The target is a helix-turn-helix domain-containing protein from Actinomycetes: MAEQQRGRRAIEVGPTGETVAANIKRLRDRRGMTTRQLSGVLERAGRAIPASGITRMEKAERVVTADELTALAAALQVNPSALLLPLKDGPAELIEITGVGQVGAERAWDWMDGEMPIAEIKPGDPTGAILQFQVDARPAGRRLQLGVSDG

The starting design is a 69-residue minibinder: HKYTAEEQGQIISDAIQKYGASGDLDAFMDKMREVFPLSPEQERRLRRFARNAMRVIAEQIAAEEKEQQ

In silico complex, binder last:
Amino acid sequence: MAEQQRGRRAIEVGPTGETVAANIKRLRDRRGMTTRQLSGVLERAGRAIPASGITRMEKAERVVTADELTALAAALQVNPSALLLPLKDGPAELIEITGVGQVGAERAWDWMDGEMPIAEIKPGDPTGAILQFQVDARPAGRRLQLGVSDG
Amino acid sequence: HKYTAEEQGQIISDAIQKYGASGDLDAFMDKMREVFPLSPEQERRLRRFARNAMRVIAEQIAAEEKEQQ
């Protein structure tokens, strides 16, 4: 088994990577942009990606780095969540997320917005689990605060 | 009246426990307005929080009923 050779040549784009690929193409098409035009926007913004690289990203043949994700979101005039999740929000709709598996679409969007943990909350007090998640996921000004004073 | 973060969490938790099974978001918000002076933004955040917490409670109740069948 040629483990090292296969690992370097096999691009393991997971479900989230496939979603990013689809969303880049969808948004670029919605903006009426060619890959060359999008590449030009990225170059002017200081994070160049060649048009051929954008094509490979849209085919899920190339990973999108974290730096590239934020640059693409800005260039396509969306937030990073709009690249990371498919546009599904129905109460019965499921989303596949790398490292998570299948989750409800509403839960996935609440998670991406820093509102809800992604894991199942153990039986009992959901309030504490949600508050603790928000402490970890959001700066103080974006958390639920109703009159707390630390002095 | 000022509350610590722990006191705030307990007040919210007690109200979620009282109104969560019924899903009565309006009664929850009425109770919270009695305790906290709420700005419009604080009301929106609290209502969203409570909706999410009550949905978790409803899911837990449904899961327990399934295990008993």

The site combines a largely nonpolar patch (target Pro126, Thr127, Ile130, Leu131, Leu144 and Leu146), an acidic edge (Glu106, Asp110, Asp113 and Glu115) and exposed loop backbone. The binder meets it through helices 1 and 3 and loop residues. Each trial edits the incumbent, the best binder so far, and is compared with it. All structures and binding effects are computed and await experimental confirmation.

## Trial 1: Ala53 and Glu59

The edits p.Ala53Lys/p.Glu59Ile fall in helix 3, where Ala53 grazes target Pro126 and Ile130, and Glu59 grazes target Arg107. Predicted binding is greatly reduced, and no reliable complex emerges. A long, charged lysine may fit poorly against the nonpolar patch, although either edit could be responsible.

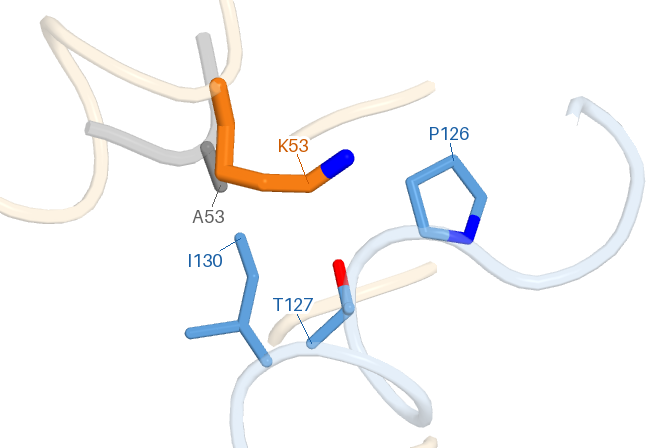
Binder p.Ala53Lys beside target Pro126, Thr127 and Ile130, with the old side chain gray, the new one orange and target residues blue. Here and below, any dashes link polar atoms that lie close in one sampled model; the description keeps to bonds found in a majority of the models.

## Trial 2: Phe36 and Val56

In p.Phe36Leu/p.Val56Lys, the original loop phenylalanine rests on target Leu146, and the helix 3 valine on target Ile121 and Pro126. The calculation strongly disfavors the pair and cannot place the binder with confidence. Shrinking one hydrophobic contact and charging another could both contribute.

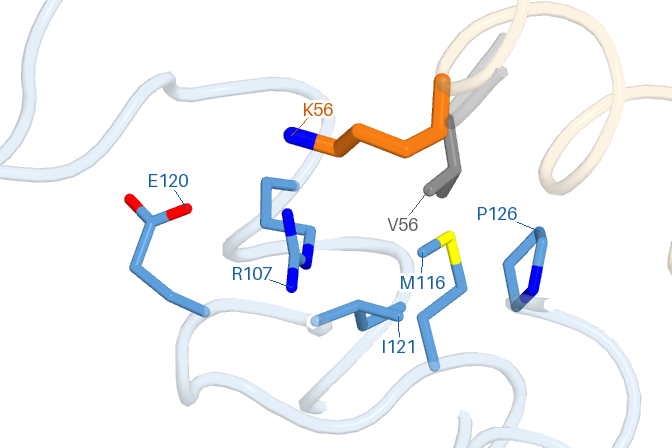
Binder p.Val56Lys near target Met116, Ile121 and Pro126.

## Trial 3: Glu6 and Gly20

The edits p.Glu6Ala/p.Gly20Ala replace helix 1 residues that have no persistent target contact. Predicted binding is improved, and this design becomes the incumbent. Neither alanine engages the target, but binder Arg48 gains a salt bridge to target Asp110 and Phe49 reaches target Gln134, while Lys2 and Ile12 lose some packing. Alanine's helix-forming tendency may help indirectly.

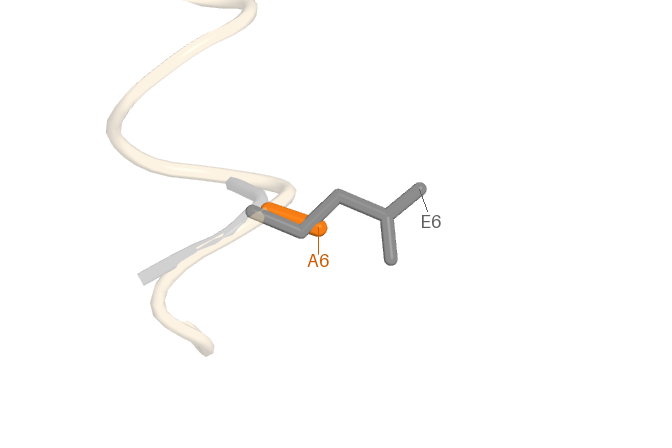
Binder p.Glu6Ala, with no target residue close enough to draw.

## Trial 4: Arg48 and Ala53

Before p.Arg48Met/p.Ala53Thr, Arg48 in helix 3 forms salt bridges with target Asp110, Asp113 and Glu115, and Ala53 skims target Thr127 and Ile130. Predicted binding is sharply reduced. Met48 only lies against Glu115, while Thr53 presses on Thr127 and Ile130. Lost charge pairing is a likely cost, possibly compounded by crowding at position 53.

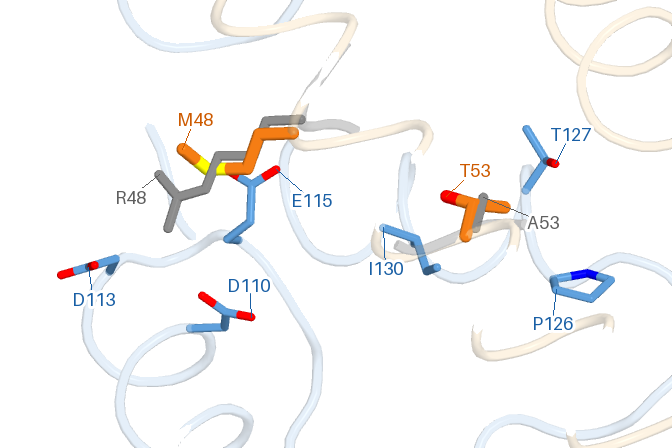
Binder p.Arg48Met/p.Ala53Thr with target Asp110, Asp113, Glu115, Thr127 and Ile130.

## Trial 5: Lys2 and Ile16

With p.Lys2Val/p.Ile16Val, valines replace an N-terminal lysine lying against target Val148 and a helix 1 isoleucine that brushes target Thr127. The calculation favors the pair, and both are carried forward. Val2 only grazes target Val148 and Ser149, and Val16 remains marginal to Thr127, so the contacts do not explain the gain.

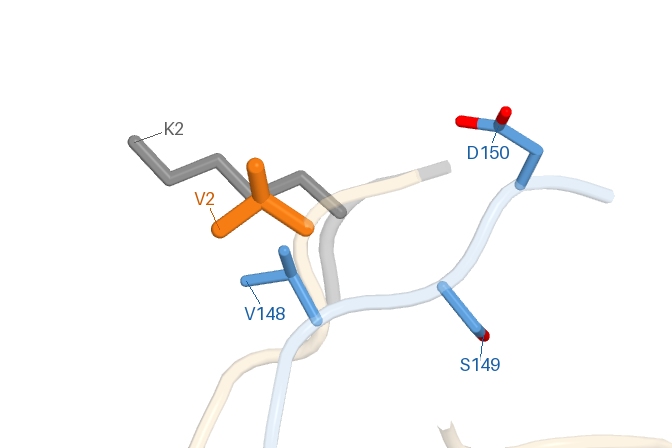
Binder p.Lys2Val near target Val148, Ser149 and Asp150.

## Trial 6: Gln8, Arg48 and Gln60

The edits p.Gln8Asn/p.Arg48Glu/p.Gln60Asn alter polar contacts: Gln8 in helix 1 and Gln60 in helix 3 hydrogen-bond to the backbone of target Leu146 and Ile121, respectively, while Arg48 pairs with the acidic edge. Predicted binding is much reduced, with no dependable binding mode. Glutamate would probably be repelled by the target's acids, and the shorter asparagines may fall short of the backbone.

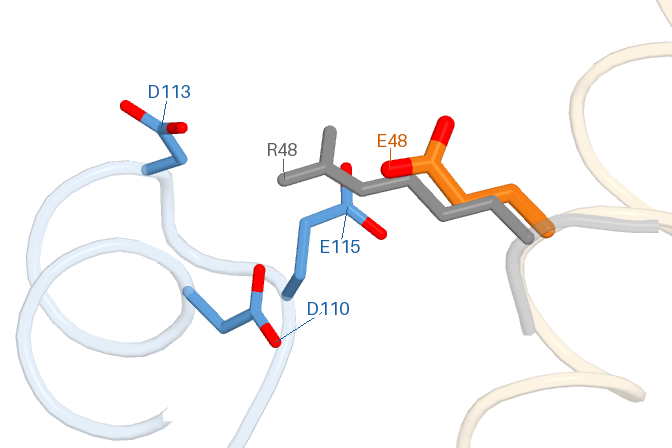
Binder p.Arg48Glu facing target Asp110, Asp113 and Glu115.

## Trial 7: Asn52 and Ala53

Ahead of p.Asn52Asp/p.Ala53Leu, Asn52 in helix 3 hydrogen-bonds to target Asp110 and rests on Met116, while Ala53 just reaches target Thr127 and Ile130. The pair is heavily disfavored by the calculation. Asp52 brings negative charge close to target Asp110 and Glu115. Leu53 packs against target Pro126, Thr127 and Ile130, but binder Val56 loses Pro126. Repulsion and excess bulk are both plausible causes.

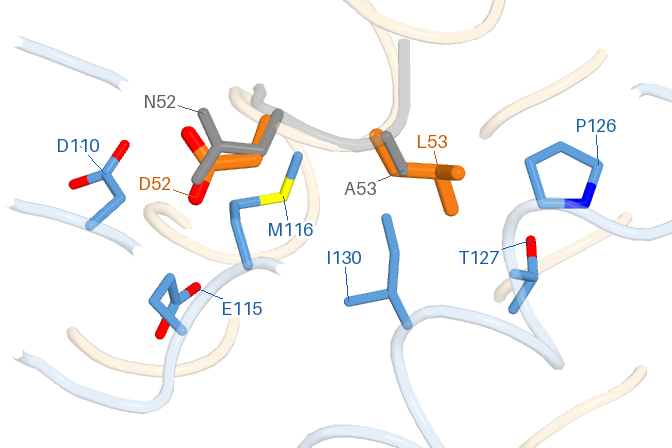
Binder p.Asn52Asp/p.Ala53Leu with target Asp110, Glu115, Pro126, Thr127 and Ile130.

## Trial 8: Ile12, Ile57 and Glu67

In p.Ile12Leu/p.Ile57Val/p.Glu67Lys, the original Ile12 in helix 1 contacts target Leu146, Ile57 in helix 3 contacts target Pro126, and Glu67 has no stable partner. Predicted binding is improved, and all three edits enter the incumbent. Leu12 now meets target Thr127 and Leu131, Val57 retains Pro126, and Lys67 stays free. Binder Phe49 also gains a backbone hydrogen bond to target Glu115. Leucine's branching may suit the patch better, though its contribution is not isolated.

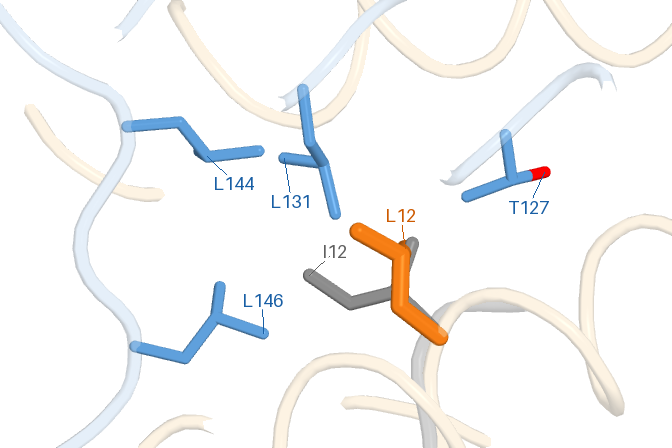
Binder p.Ile12Leu among target Thr127, Leu131, Leu144 and Leu146.

## Trial 9: Pro37 and Gln60

The edits p.Pro37Ser/p.Gln60Met replace a loop proline lying on target Gly147 and the glutamine bonded to the backbone of target Ile121. Predicted binding is reduced. Ser37 scarcely reaches Gly147, and Met60 packs against target Ile121, Pro123 and Pro126 without the hydrogen bond. The added packing may not compensate for that bond or for a more flexible loop.

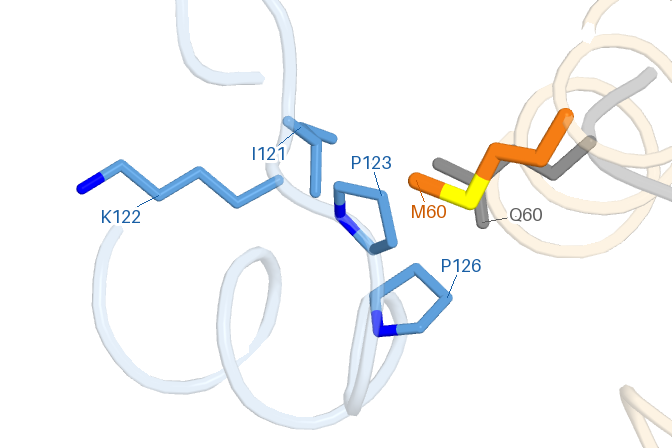
Binder p.Gln60Met beside target Ile121, Pro123 and Pro126.

## Trial 10: Arg48 and Gln60

For p.Arg48Trp/p.Gln60Ser, the existing contacts are Arg48's salt bridges to the acidic edge and Gln60's hold on target Ile121 and Pro123. The calculation strongly disfavors the result. Trp48 hydrogen-bonds to target Glu115 and lies against it, while Ser60 only brushes Pro123. A neutral ring probably cannot replace the charge pairing, and serine seems too short.

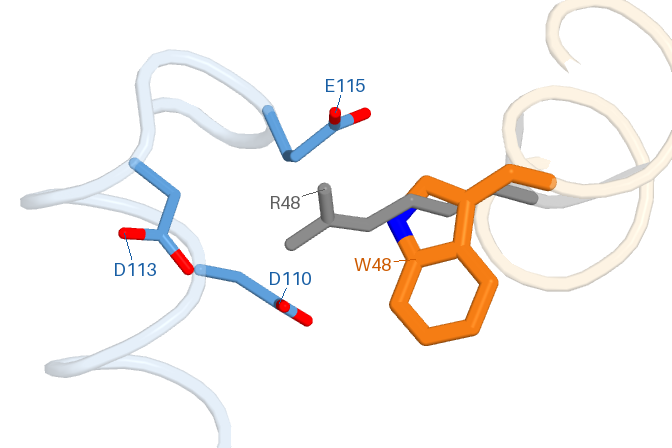
Binder p.Arg48Trp facing target Asp110, Asp113 and Glu115.

## Trial 11: Leu38 and Asn52

The edits p.Leu38Ala/p.Asn52Ser shorten a loop leucine resting on target Leu146 and the asparagine bonded to target Asp110. A large reduction in predicted binding follows. Ala38 loses contact, Ser52 bonds to target Glu115 instead, and binder Arg48 no longer pairs with Asp110. Thinner hydrophobic cover and a rearranged polar network may share the cost.

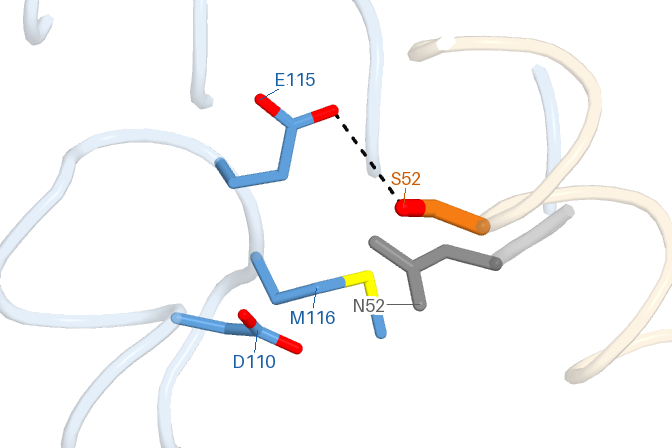
Binder p.Asn52Ser with target Asp110, Glu115 and Met116.

## Trial 12: Val16 and Phe49

Before p.Val16Met/p.Phe49Val, Val16 grazes target Thr127, while Phe49 in helix 3 spans target Thr127, Ile130, Leu131, Gln134 and Leu144. Predicted binding is greatly reduced. Met16 remains peripheral, but Val49 retains only Ile130 and Leu131 and lacks the backbone bond to target Glu115. Removing the aromatic ring probably leaves the center of the interface underfilled.

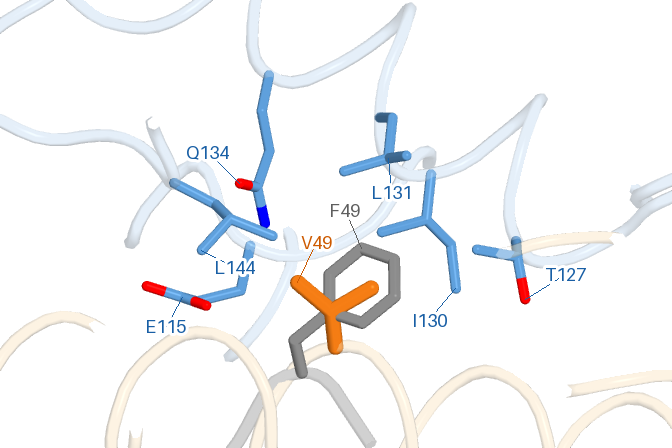
Binder p.Phe49Val among target Thr127, Ile130, Leu131, Gln134 and Leu144.

## Trial 13: Ser13, Pro37 and Gln42

In p.Ser13Asn/p.Pro37His/p.Gln42Ser, the original Ser13 touches target Thr127, Pro37 touches target Gly147, and Gln42 in helix 3 bonds to the backbone of target Gln145 and Gly147. The set is disfavored by the calculation. Asn13 and His37 gain hydrogen bonds to target Thr127 and Asp150, respectively, while Ser42 keeps only Gln145. Losing glutamine's reach or proline's rigidity may outweigh the new bonds.

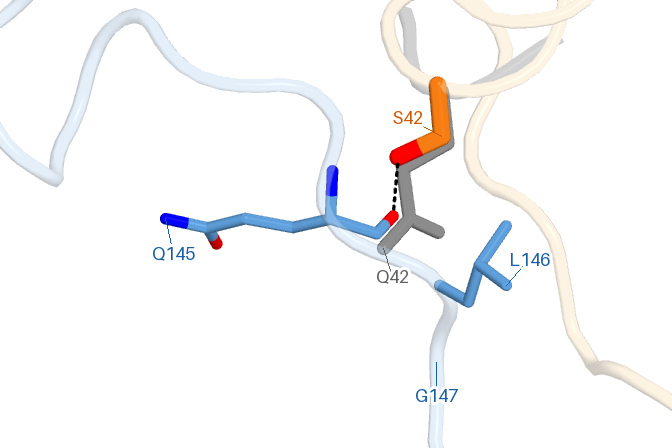
Binder p.Gln42Ser beside target Gln145, Leu146 and Gly147.

## Trial 14: Gln17 and Arg45

The edits p.Gln17Asn/p.Arg45Lys replace a helix 1 glutamine that skims target Pro126 and a helix 3 arginine bonded to the backbone of target Arg142 and Arg143. Predicted binding is essentially unchanged, and the incumbent stands. Asn17 loses contact, Lys45 only brushes that target loop, and binder Leu38 leaves target Leu146. The arginine's hydrogen bonds thus appear dispensable, at least when lysine takes its place.

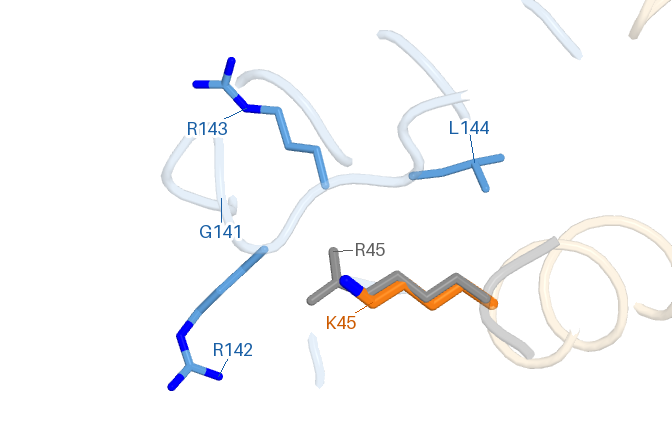
Binder p.Arg45Lys along target Gly141, Arg142, Arg143 and Leu144.

## Trial 15: Arg45 and Arg48

With p.Arg45Lys/p.Arg48Ile, the arginines engaging the target's loop backbone and acidic edge are replaced together. Predicted binding is reduced. Lys45 bonds to the backbone of target Gly141, and Ile48 merely rests on target Glu115, although binder Arg51 picks up target Asp110. Since Lys45 is tolerated in trial 14, the lost charge at position 48 is the likelier cause.

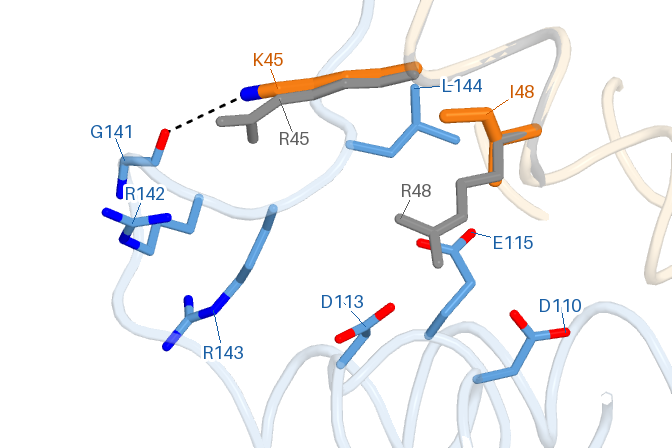
Binder p.Arg45Lys/p.Arg48Ile with target Asp110, Asp113, Glu115 and Gly141 to Leu144.

## Trial 16: Arg45 and Arg55

The edits p.Arg45Val/p.Arg55Val remove Arg45, bonded to the target's loop backbone, and Arg55, which forms a salt bridge from helix 3 to target Glu106. The calculation disfavors this by a wide margin. Val45 contacts target Leu144, while Val55 has no lasting partner. The lost salt bridge may matter, as may placing helix-disfavoring valines in helix 3.

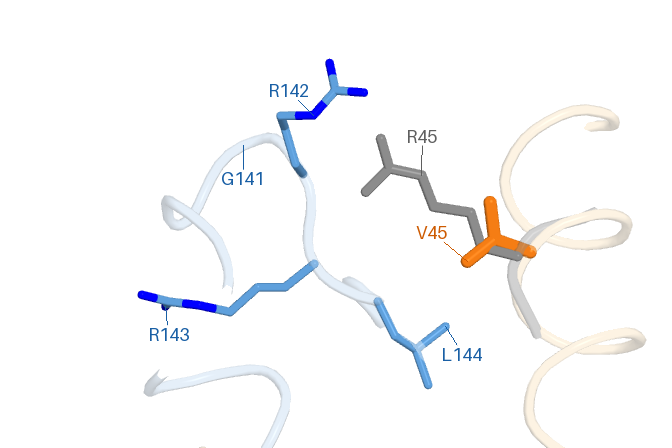
Binder p.Arg45Val along target Gly141, Arg142, Arg143 and Leu144.

## Trial 17: Phe36, Arg48 and Asn52

Before p.Phe36Tyr/p.Arg48Gln/p.Asn52Arg, Phe36 rests on target Leu146, Arg48 pairs with the acidic edge, and Asn52 bonds to target Asp110. Predicted binding is sharply reduced. Tyr36 retains Leu146, Gln48 disengages, and Arg52 forms salt bridges with target Asp110 and Glu115. Positive charge one helical turn away apparently cannot stand in for Arg48, though the tyrosine may also carry a cost.

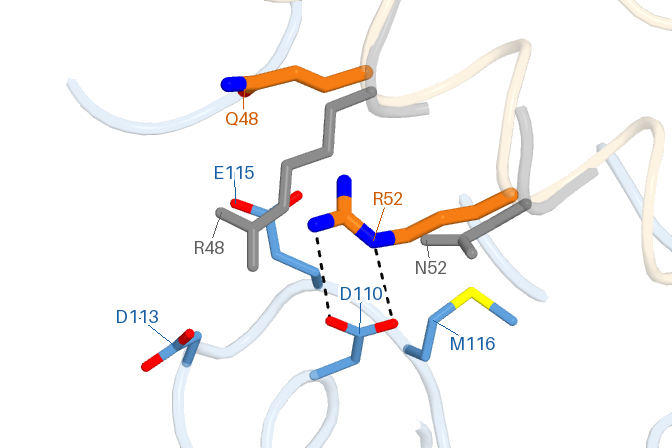
Binder p.Arg48Gln/p.Asn52Arg with target Asp110, Asp113, Glu115 and Met116.

## Trial 18: Arg45 and Gln60

In p.Arg45Lys/p.Gln60Asn, both original residues bond to target backbone, Arg45 at Arg142 and Arg143, and Gln60 at Ile121. The calculation disfavors the pair. Lys45 grazes the target loop, and Asn60 touches target Pro123 but misses the Ile121 bond. Given trial 14, shortening Gln60 is the more probable cause.

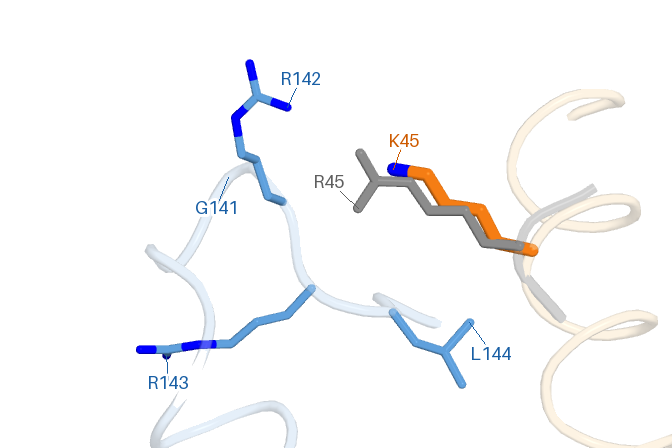
Binder p.Arg45Lys near target Gly141, Arg142, Arg143 and Leu144.

## Trial 19: Leu12, Leu46 and Arg55

The edits p.Leu12Gln/p.Leu46Met/p.Arg55Ile replace Leu12, set against target Thr127 and Leu131; Leu46, set against target Leu144 and Leu146; and Arg55, paired with target Glu106. Predicted binding is much reduced. Gln12 only skims the patch, Met46 preserves the leucine's contacts, and Ile55 disengages. A polar group in the hydrophobic patch and the missing salt bridge are both plausible penalties.

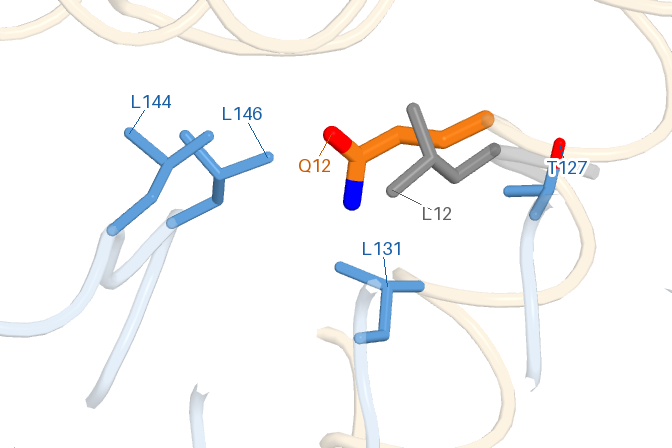
Binder p.Leu12Gln among target Thr127, Leu131, Leu144 and Leu146.

## The resulting design

The best design overall is the incumbent from trial 8: HVYTAAEQGQILSDAVQKYAASGDLDAFMDKMREVFPLSPEQERRLRRFARNAMRVVAEQIAAEEKKQQ

It carries p.Lys2Val/p.Glu6Ala/p.Ile12Leu/p.Ile16Val/p.Gly20Ala/p.Ile57Val/p.Glu67Lys. Its predicted binding is greatly improved over the start, and its interface is modelled with confidence.

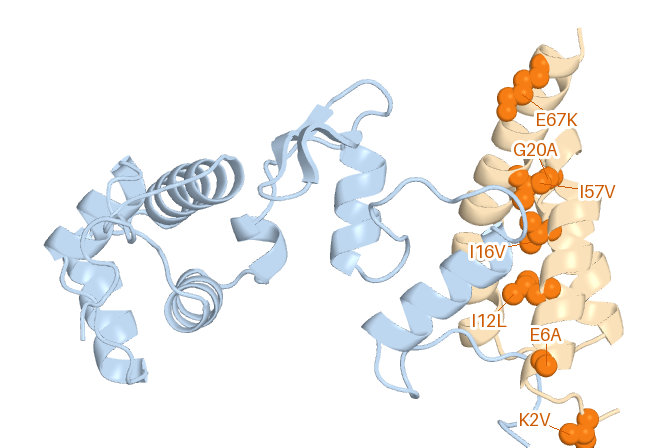
The final complex, with the target pale blue, the binder pale orange and side chains that differ from the start as orange spheres.

Because the edits come in groups, preferences at single positions remain inferences. The predictions favor a hydrophobic center, with aromatic binder Phe49 and aliphatic Leu12 over target Thr127 and Leu131. Binder Phe36, Leu38 and Leu46 cover target Leu146, Val56 and Val57 meet target Pro126, and position 53 appears best kept as small as alanine.

At the target's acidic edge, the predictions favor binder Arg48 against Asp110, Asp113 and Glu115, Arg55 against Glu106, and neutral Asn52 between those arginines. Glutamines at binder positions 42 and 60 supply the reach to bond to target backbone, while position 45 accepts arginine or lysine.

The calculation disfavors designs that bring negative charge to the acidic edge, remove Arg48 or Arg55, shrink Phe49, enlarge Ala53, shorten those glutamines, or put polar side chains at binder positions 12 and 56.